Interviewer: This site mixes exposed hydrophobic side chains with acidic and basic ones, so a binder has to cover greasy surface while accommodating charge. It belongs to bacterial small ribosomal subunit protein bS18, and the binder is an antibody Fv.

The target is: MKRIISKKSNRIFKPKPCFFHVEKIKYIDYKDVELVSKYINNHGKILSSKITGNCAKHQRLISNVIKRARIMALIPFISERIRK

The starting Fv is: VH: EVQLLESGGGLVQPGGSLRLSCAASGFTSDYDLESWVRQAPGKGLEWVSSILLSTGATYYADSVKGRFTISRDNSKNTLYLQMNSLRAEDTAVYYCARTNLLVYIPDPSSYVWGQGTTVTVSS VL: QAVLTQPASLSASPGASASLTCTLRSGINVGLRYIYWYQQKPGSPPQYLLRYLSEALKQQGSGVPSRFSGSKDASANAGILLISGLQSEDEADYYCMILKNNILVFGGGTKLTVL

A model of the two together, with the target as the first chain:
Amino acid sequence: MKRIISKKSNRIFKPKPCFFHVEKIKYIDYKDVELVSKYINNHGKILSSKITGNCAKHQRLISNVIKRARIMALIPFISERIRK
Amino acid sequence: EVQLLESGGGLVQPGGSLRLSCAASGFTSDYDLESWVRQAPGKGLEWVSSILLSTGATYYADSVKGRFTISRDNSKNTLYLQMNSLRAEDTAVYYCARTNLLVYIPDPSSYVWGQGTTVTVSS
Amino acid sequence: QAVLTQPASLSASPGASASLTCTLRSGINVGLRYIYWYQQKPGSPPQYLLRYLSEALKQQGSGVPSRFSGSKDASANAGILLISGLQSEDEADYYCMILKNNILVFGGGTKLTVL
């Protein structure tokens, strides 16, 4: 979803709660490749917390999970080329 | 385009063995997961075994652990299932299937299943 | 408890819509995973229809008509396959699937009848 939503109203924007807090998720298995890859882009780079909406705690969790998955060769290290 | 073709099915007595093959055409990715899925007559789909191409890691359903071995010959782009100690309940059509695990890449192989090969275990 | 639960059967009229559900077991969050959908007609292998993670991350199978679409009902912890403009050829078995810990987990399937 790359749609930019701009509202020219008097609405007060509130940040959404971290999905992990709302859903009470405490753990992500680094071996579950599809799940882990949700948090990387098409170059294999970890998505920023601005994009993921994760709080600092859960962003650190995700980063550590991704780094472990890279070491185990389950997902790619950062690449300048888009993988096909 | 990826195409998958199973072979090696047949009629075998209980306790016997068969080796299934799944020849693939087209490119592979290290993040592809190749799987065997079976369907007993009149029943639903049952996952049997998988291999993750990036690590060679293998996974087995509890019902086949210790009896079935999944393997892959990368030079031939061919997936195998060695089935030993076959039982009547192993009677099914066996399909091979391929799925890419990376969520951000379109995965044309995730819609590719072979046509199936029939295994019948009967005295 | 089954990991994925689908109703065994569903009937709908030609031209109408059918909404097929795939409910995940408690402890598996539908929002985190692609829900894969497959169609199987008698005597044929299953055929991939689509997968749906979110509106930003979804994929239609090659040649699958746009009247097939995926969505989710977060309150029910369920994936949904919507088939609009039903045709007689849509009569088939429909399976949902998720990848969990790199293995395929299938629902029991729904037999859709178009009458």

How are changes judged?

Designer: Structures and effects alike are computed, with nothing measured in a lab. Each design is compared with the parent sequence, the best so far. H: and L: mark the heavy and light chains, target residues have no prefix, and numbering is sequential along each chain.

Interviewer: H:Asp30, in CDR-H1, has no lasting contact with the target. H:D30K: keep or toss?

Designer: Keep; predicted binding improves. H:Lys30 forms a salt bridge with Glu80, while H:Tyr31 gains a hydrogen bond to Glu80 and H:Phe27 meets Lys84. A positive charge probably suits this acidic neighbour better than a negative one. The change enters the parent sequence.

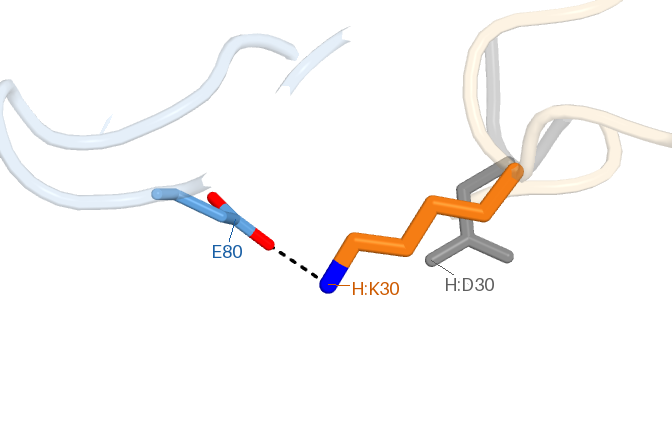
H:D30K beside Glu80, with the old side chain gray, the new one orange and the target blue. Throughout, dashed lines are the polar contacts of just the one model drawn; the text counts only contacts that most of the models share.

Interviewer: With H:Lys30 paired to Glu80, what does H:K30R do to predicted affinity?

Designer: It holds about steady, so lysine stays. Arginine only grazes Ala73 and lacks the salt bridge. The earlier gain may therefore owe more to removing aspartate, or to positive charge generally, than to that particular pairing.

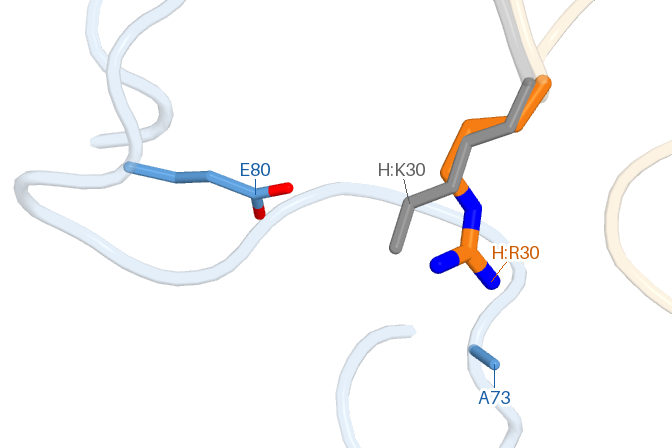
H:K30R with target residues Ala73 and Glu80.

Interviewer: H:Leu102, in CDR-H3, rests against Pro76 and Ile82. Will the target be bound less tightly after H:L102T?

Designer: Yes, far less tightly, by prediction. No reliable pose emerges, so the new contacts are unknown. Threonine is plausibly too short and polar for this hydrophobic patch.

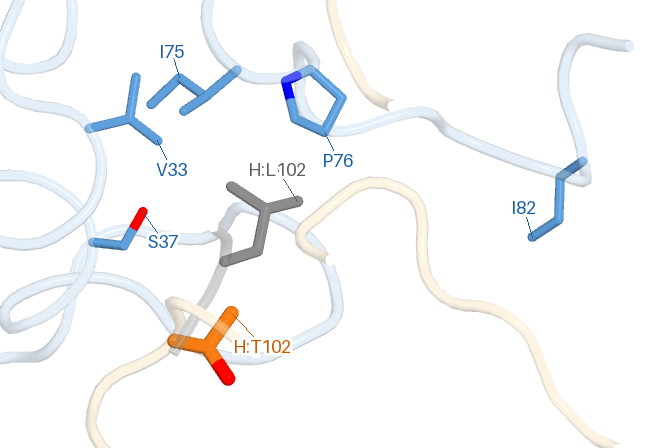
H:L102T among Val33, Ser37, Ile75, Pro76 and Ile82.

Interviewer: H:Thr55 in CDR-H2 touches Ala73 and Leu74, and L:Leu53 in CDR-L2 lies against Lys38. What is the expected effect of H:T55Y/L:L53W?

Designer: It is expected to diminish binding. The tyrosine touches only Leu74, while the tryptophan reaches Glu34, Leu35 and Lys38. Losses elsewhere include the salt bridge from L:Arg33 to Asp32. The larger rings may shift the fit, but neither can be blamed individually.

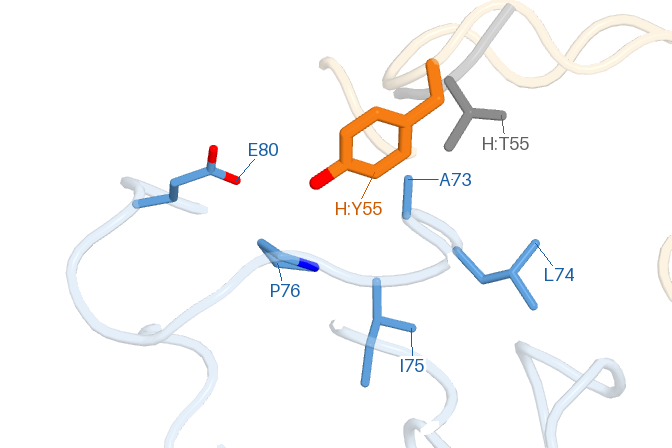
H:T55Y near Ala73 and Leu74, with the old binder laid onto the new pose.

Interviewer: In the parent sequence, L:Arg33 of CDR-L1 still pairs with Asp32. L:R33K: keep or toss?

Designer: Toss; modelled binding worsens. Lysine leaves Asp32 and merely brushes Glu34 and Lys38, and the backbone hydrogen bond from L:Asn101 to Asp32 also disappears. Charge alone seems insufficient here, with arginine's reach and broad guanidinium group better suited to the carboxylate.

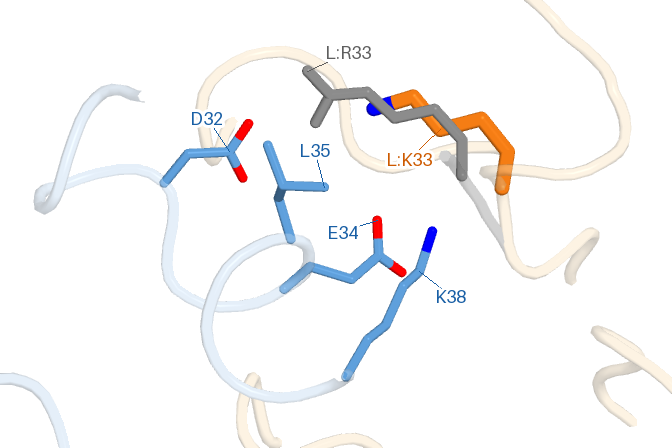
L:R33K with Asp32, Glu34, Leu35 and Lys38.

Interviewer: H:Tyr31, in CDR-H1, covers Leu74, Ile75 and Pro76 and hydrogen-bonds to Glu80. Describe the change in predicted affinity from H:Y31N.

Designer: Predicted affinity falls. Asparagine hardly reaches that hydrophobic stretch and makes no bond to Glu80. Tyrosine probably fits because it combines a broad ring for packing with a polar tip.

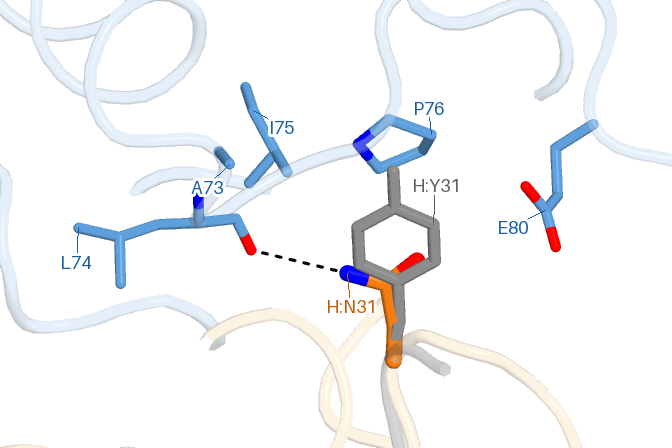
H:Y31N facing Leu74, Ile75, Pro76 and Glu80.

Interviewer: L:Lys100, in CDR-L3, only skims Asp32. Will the target be bound less tightly after L:K100H?

Designer: Yes, less tightly in the prediction. Histidine makes no persistent contact, and both L:Arg33 and L:Asn101 lose their bonds to Asp32. Lysine may support that arrangement through its charge or by shaping the loop, despite touching so little.

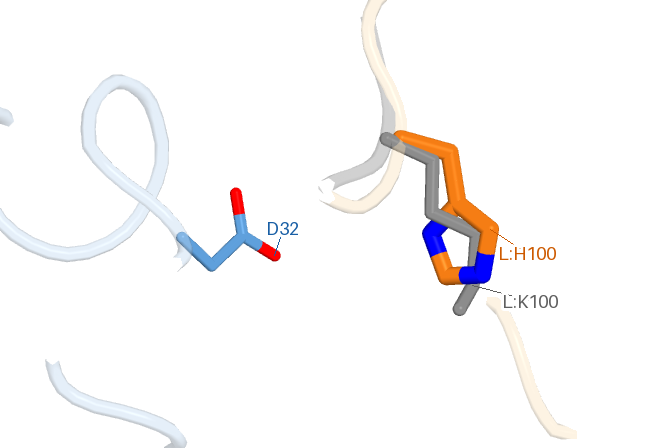
L:K100H near target residue Asp32.

Interviewer: L:Leu57, in CDR-L2, has no regular partner on the target. What effect is expected from L:L57R?

Designer: It is expected to enhance binding, and it joins the parent sequence. Arginine hydrogen-bonds to the backbone of Lys38 and Ile40, and H:Tyr104 gains contact with Ser37. A long hydrogen-bond donor can apparently use backbone carbonyls to which leucine offers nothing.

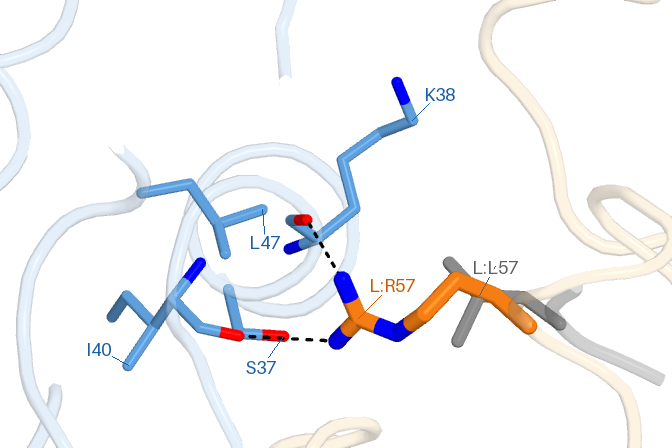
L:L57R with Ser37, Lys38, Ile40 and Leu47.

Interviewer: L:Asn29, in CDR-L1, touches Glu23 and hydrogen-bonds to it. L:N29H: keep or toss?

Designer: Either; predicted binding is essentially unaffected, and asparagine stays. Histidine preserves the Glu23 interactions and adds Phe19, but H:Val103 loses its backbone bond to Ser37 and its contact with Lys38. Gains and losses may cancel.

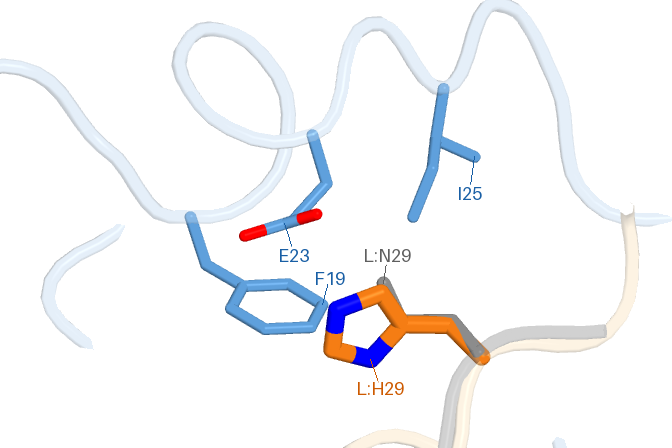
L:N29H alongside Phe19, Glu23 and Ile25.

Interviewer: In the same loop, L:Gly31 lightly touches Phe19 and Lys38, and L:Tyr34 leans on Glu34. How does predicted affinity respond to L:G31A/L:Y34R?

Designer: Predicted affinity rises, and both changes enter the parent sequence. Alanine settles against Phe19, and arginine lies against Glu34 without a salt bridge. Nearby, L:Leu32 trades Ile25 for Lys38. A methyl group on the aromatic ring could help, as could positive charge beside the glutamate, but this design cannot separate them.

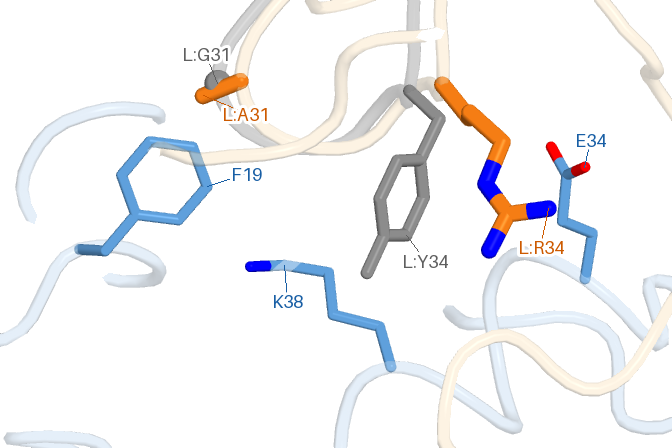
L:G31A/L:Y34R with Phe19, Glu34 and Lys38.

Interviewer: H:Tyr31 now contacts Leu74, Ile75, Pro76, Glu80 and Ile82, still hydrogen-bonding to Glu80. Will H:Y31V loosen the hold on the target?

Designer: Yes, the predicted hold is much weaker. Valine retains just a glancing contact with Leu74, although L:Arg34 now forms a salt bridge with Glu34. Since both asparagine and valine fall short, the position probably needs tyrosine's size and reach, and perhaps its hydroxyl.

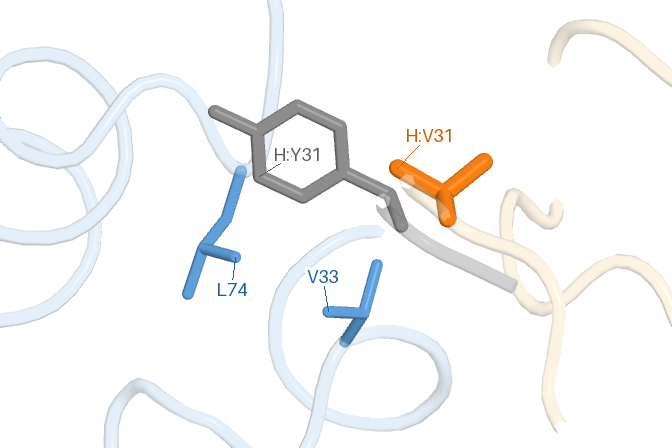
H:Y31V with Val33 and Leu74, the old binder laid onto the new pose.

Interviewer: L:Leu53 still sits against Lys38. What is the expected effect of L:L53Y?

Designer: It is expected to diminish binding sharply. Tyrosine also touches Lys38, and the only contact lost is between L:Asn101 and Asp32, which hardly explains such a drop. Together with the tryptophan design, it suggests that large rings fit poorly here, though that design includes another change.

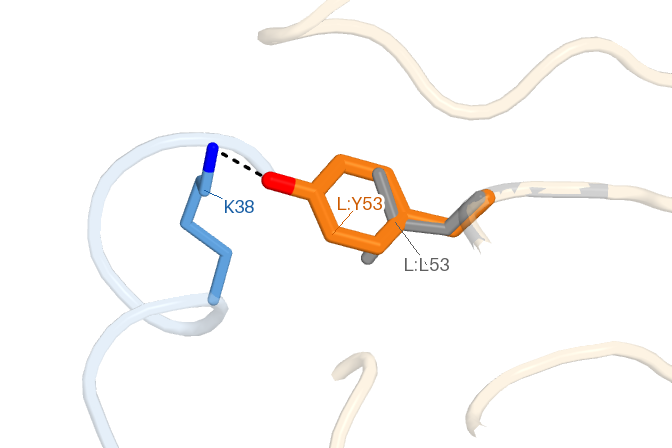
L:L53Y beside target residue Lys38.

Interviewer: H:Phe27, in CDR-H1, now rests on Arg83. H:F27E: keep or toss?

Designer: Either; computed binding is about the same, so phenylalanine remains. Glutamate finds no stable partner despite the basic residues nearby. This contact near the target's C-terminus probably contributes little.

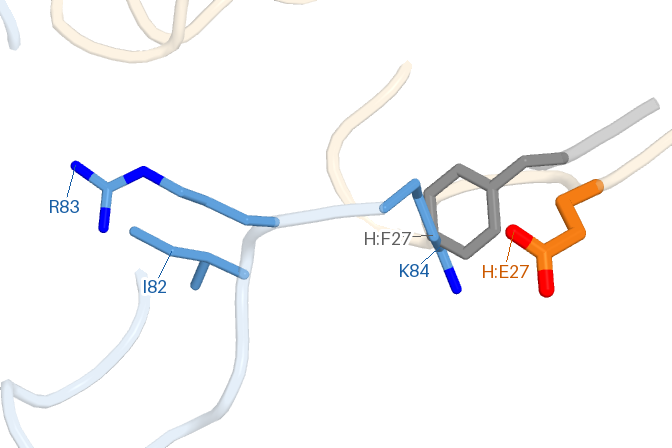
H:F27E with Ile82, Arg83 and Lys84.

Interviewer: H:Leu101, in CDR-H3, touches Val33 and makes a backbone hydrogen bond to Ser37, while L:Arg34 lies on Glu34. Describe the predicted affinity after H:L101R/L:R34K.

Designer: Predicted affinity falls steeply, and the pose is too uncertain to show contacts. Forcing a charge against Val33 is a plausible cause, but the lysine may also contribute.

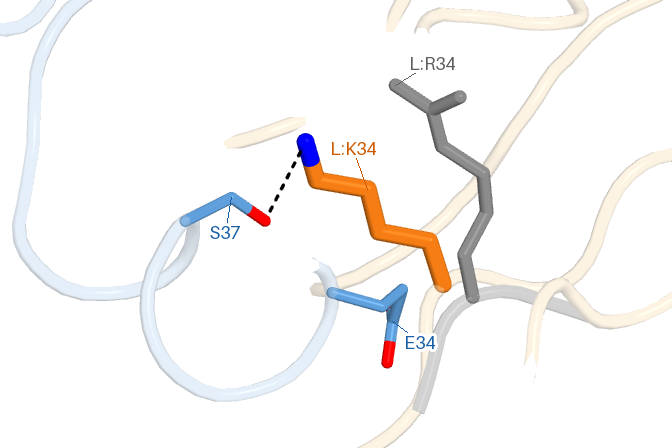
L:R34K with target residues Glu34 and Ser37.

Interviewer: H:Tyr104, in CDR-H3, spreads over Ser37, Ile40, Asn41 and Gly44. Will the target be bound less tightly after H:Y104G?

Designer: Yes, less tightly, as modelled. Glycine makes a backbone-to-backbone hydrogen bond with Asn42, which H:Ile105 now also touches. These additions apparently cannot replace the surface covered by the ring.

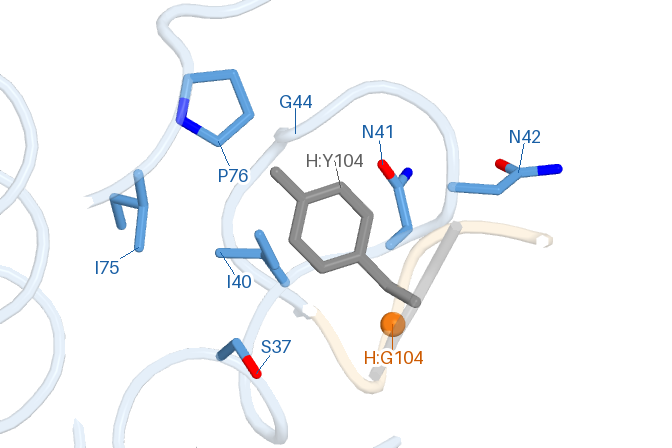
H:Y104G among Ser37, Ile40, Asn41, Asn42 and Gly44.

Interviewer: H:Leu102 currently contacts Pro76. What effect is expected from H:L102Y?

Designer: It is expected to diminish binding greatly. Tyrosine leaves Pro76 for Ser37, Ile40 and Ile82 and hydrogen-bonds to the backbone of Asn41 and Gly44. Meanwhile H:Tyr104 loses Ser37, and L:Arg57 loses its bond to Ile40. The ring seems to intrude on its neighbours. With threonine also faring badly, leucine's size and nonpolar character probably both matter.

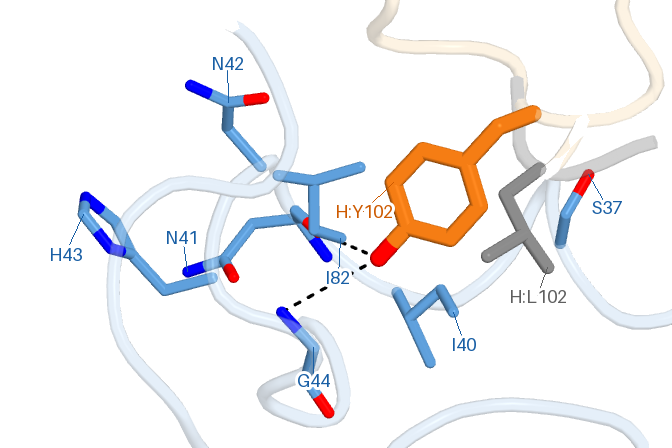
H:L102Y with Ser37, Ile40, Asn41, Gly44 and Ile82.

Interviewer: Which design ranks highest overall?

Designer: The one carrying H:D30K/L:G31A/L:Y34R/L:L57R. It is predicted to bind far better than the start, with a confidently modelled interface.

Its sequence is: VH: EVQLLESGGGLVQPGGSLRLSCAASGFTSKYDLESWVRQAPGKGLEWVSSILLSTGATYYADSVKGRFTISRDNSKNTLYLQMNSLRAEDTAVYYCARTNLLVYIPDPSSYVWGQGTTVTVSS VL: QAVLTQPASLSASPGASASLTCTLRSGINVALRRIYWYQQKPGSPPQYLLRYLSEARKQQGSGVPSRFSGSKDASANAGILLISGLQSEDEADYYCMILKNNILVFGGGTKLTVL

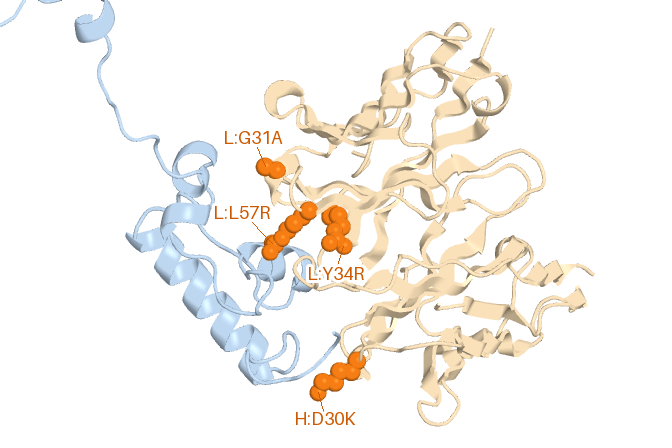
The whole final complex, with the target pale blue, the binder pale orange and side chains that differ from the start as orange spheres.

Interviewer: What does this target want from a binder?

Designer: The predictions favor closely fitted heavy-chain packing. That means H:Tyr31 across Leu74 to Pro76 and bonded to Glu80, H:Leu102 on Pro76, and H:Tyr104 over Ile40 and Asn41. H:Leu101 on Val33 probably belongs here too, although it is never changed alone.

Around that core, they favor basic side chains: lysine or arginine at H:30, L:Arg33 paired with Asp32, L:Lys100 nearby, and L:Arg57 donating to the backbone of Lys38 and Ile40. L:Ala31 and L:Arg34 are favored as a pair, facing Phe19 and Glu34. There is more freedom at H:27, which tolerates glutamate, and L:29, which tolerates histidine.

They argue against shrinking H:Tyr31 or H:Tyr104, putting a small polar residue at H:102, placing a bulky ring at H:102 or L:53, and treating lysine as equivalent to arginine at L:33.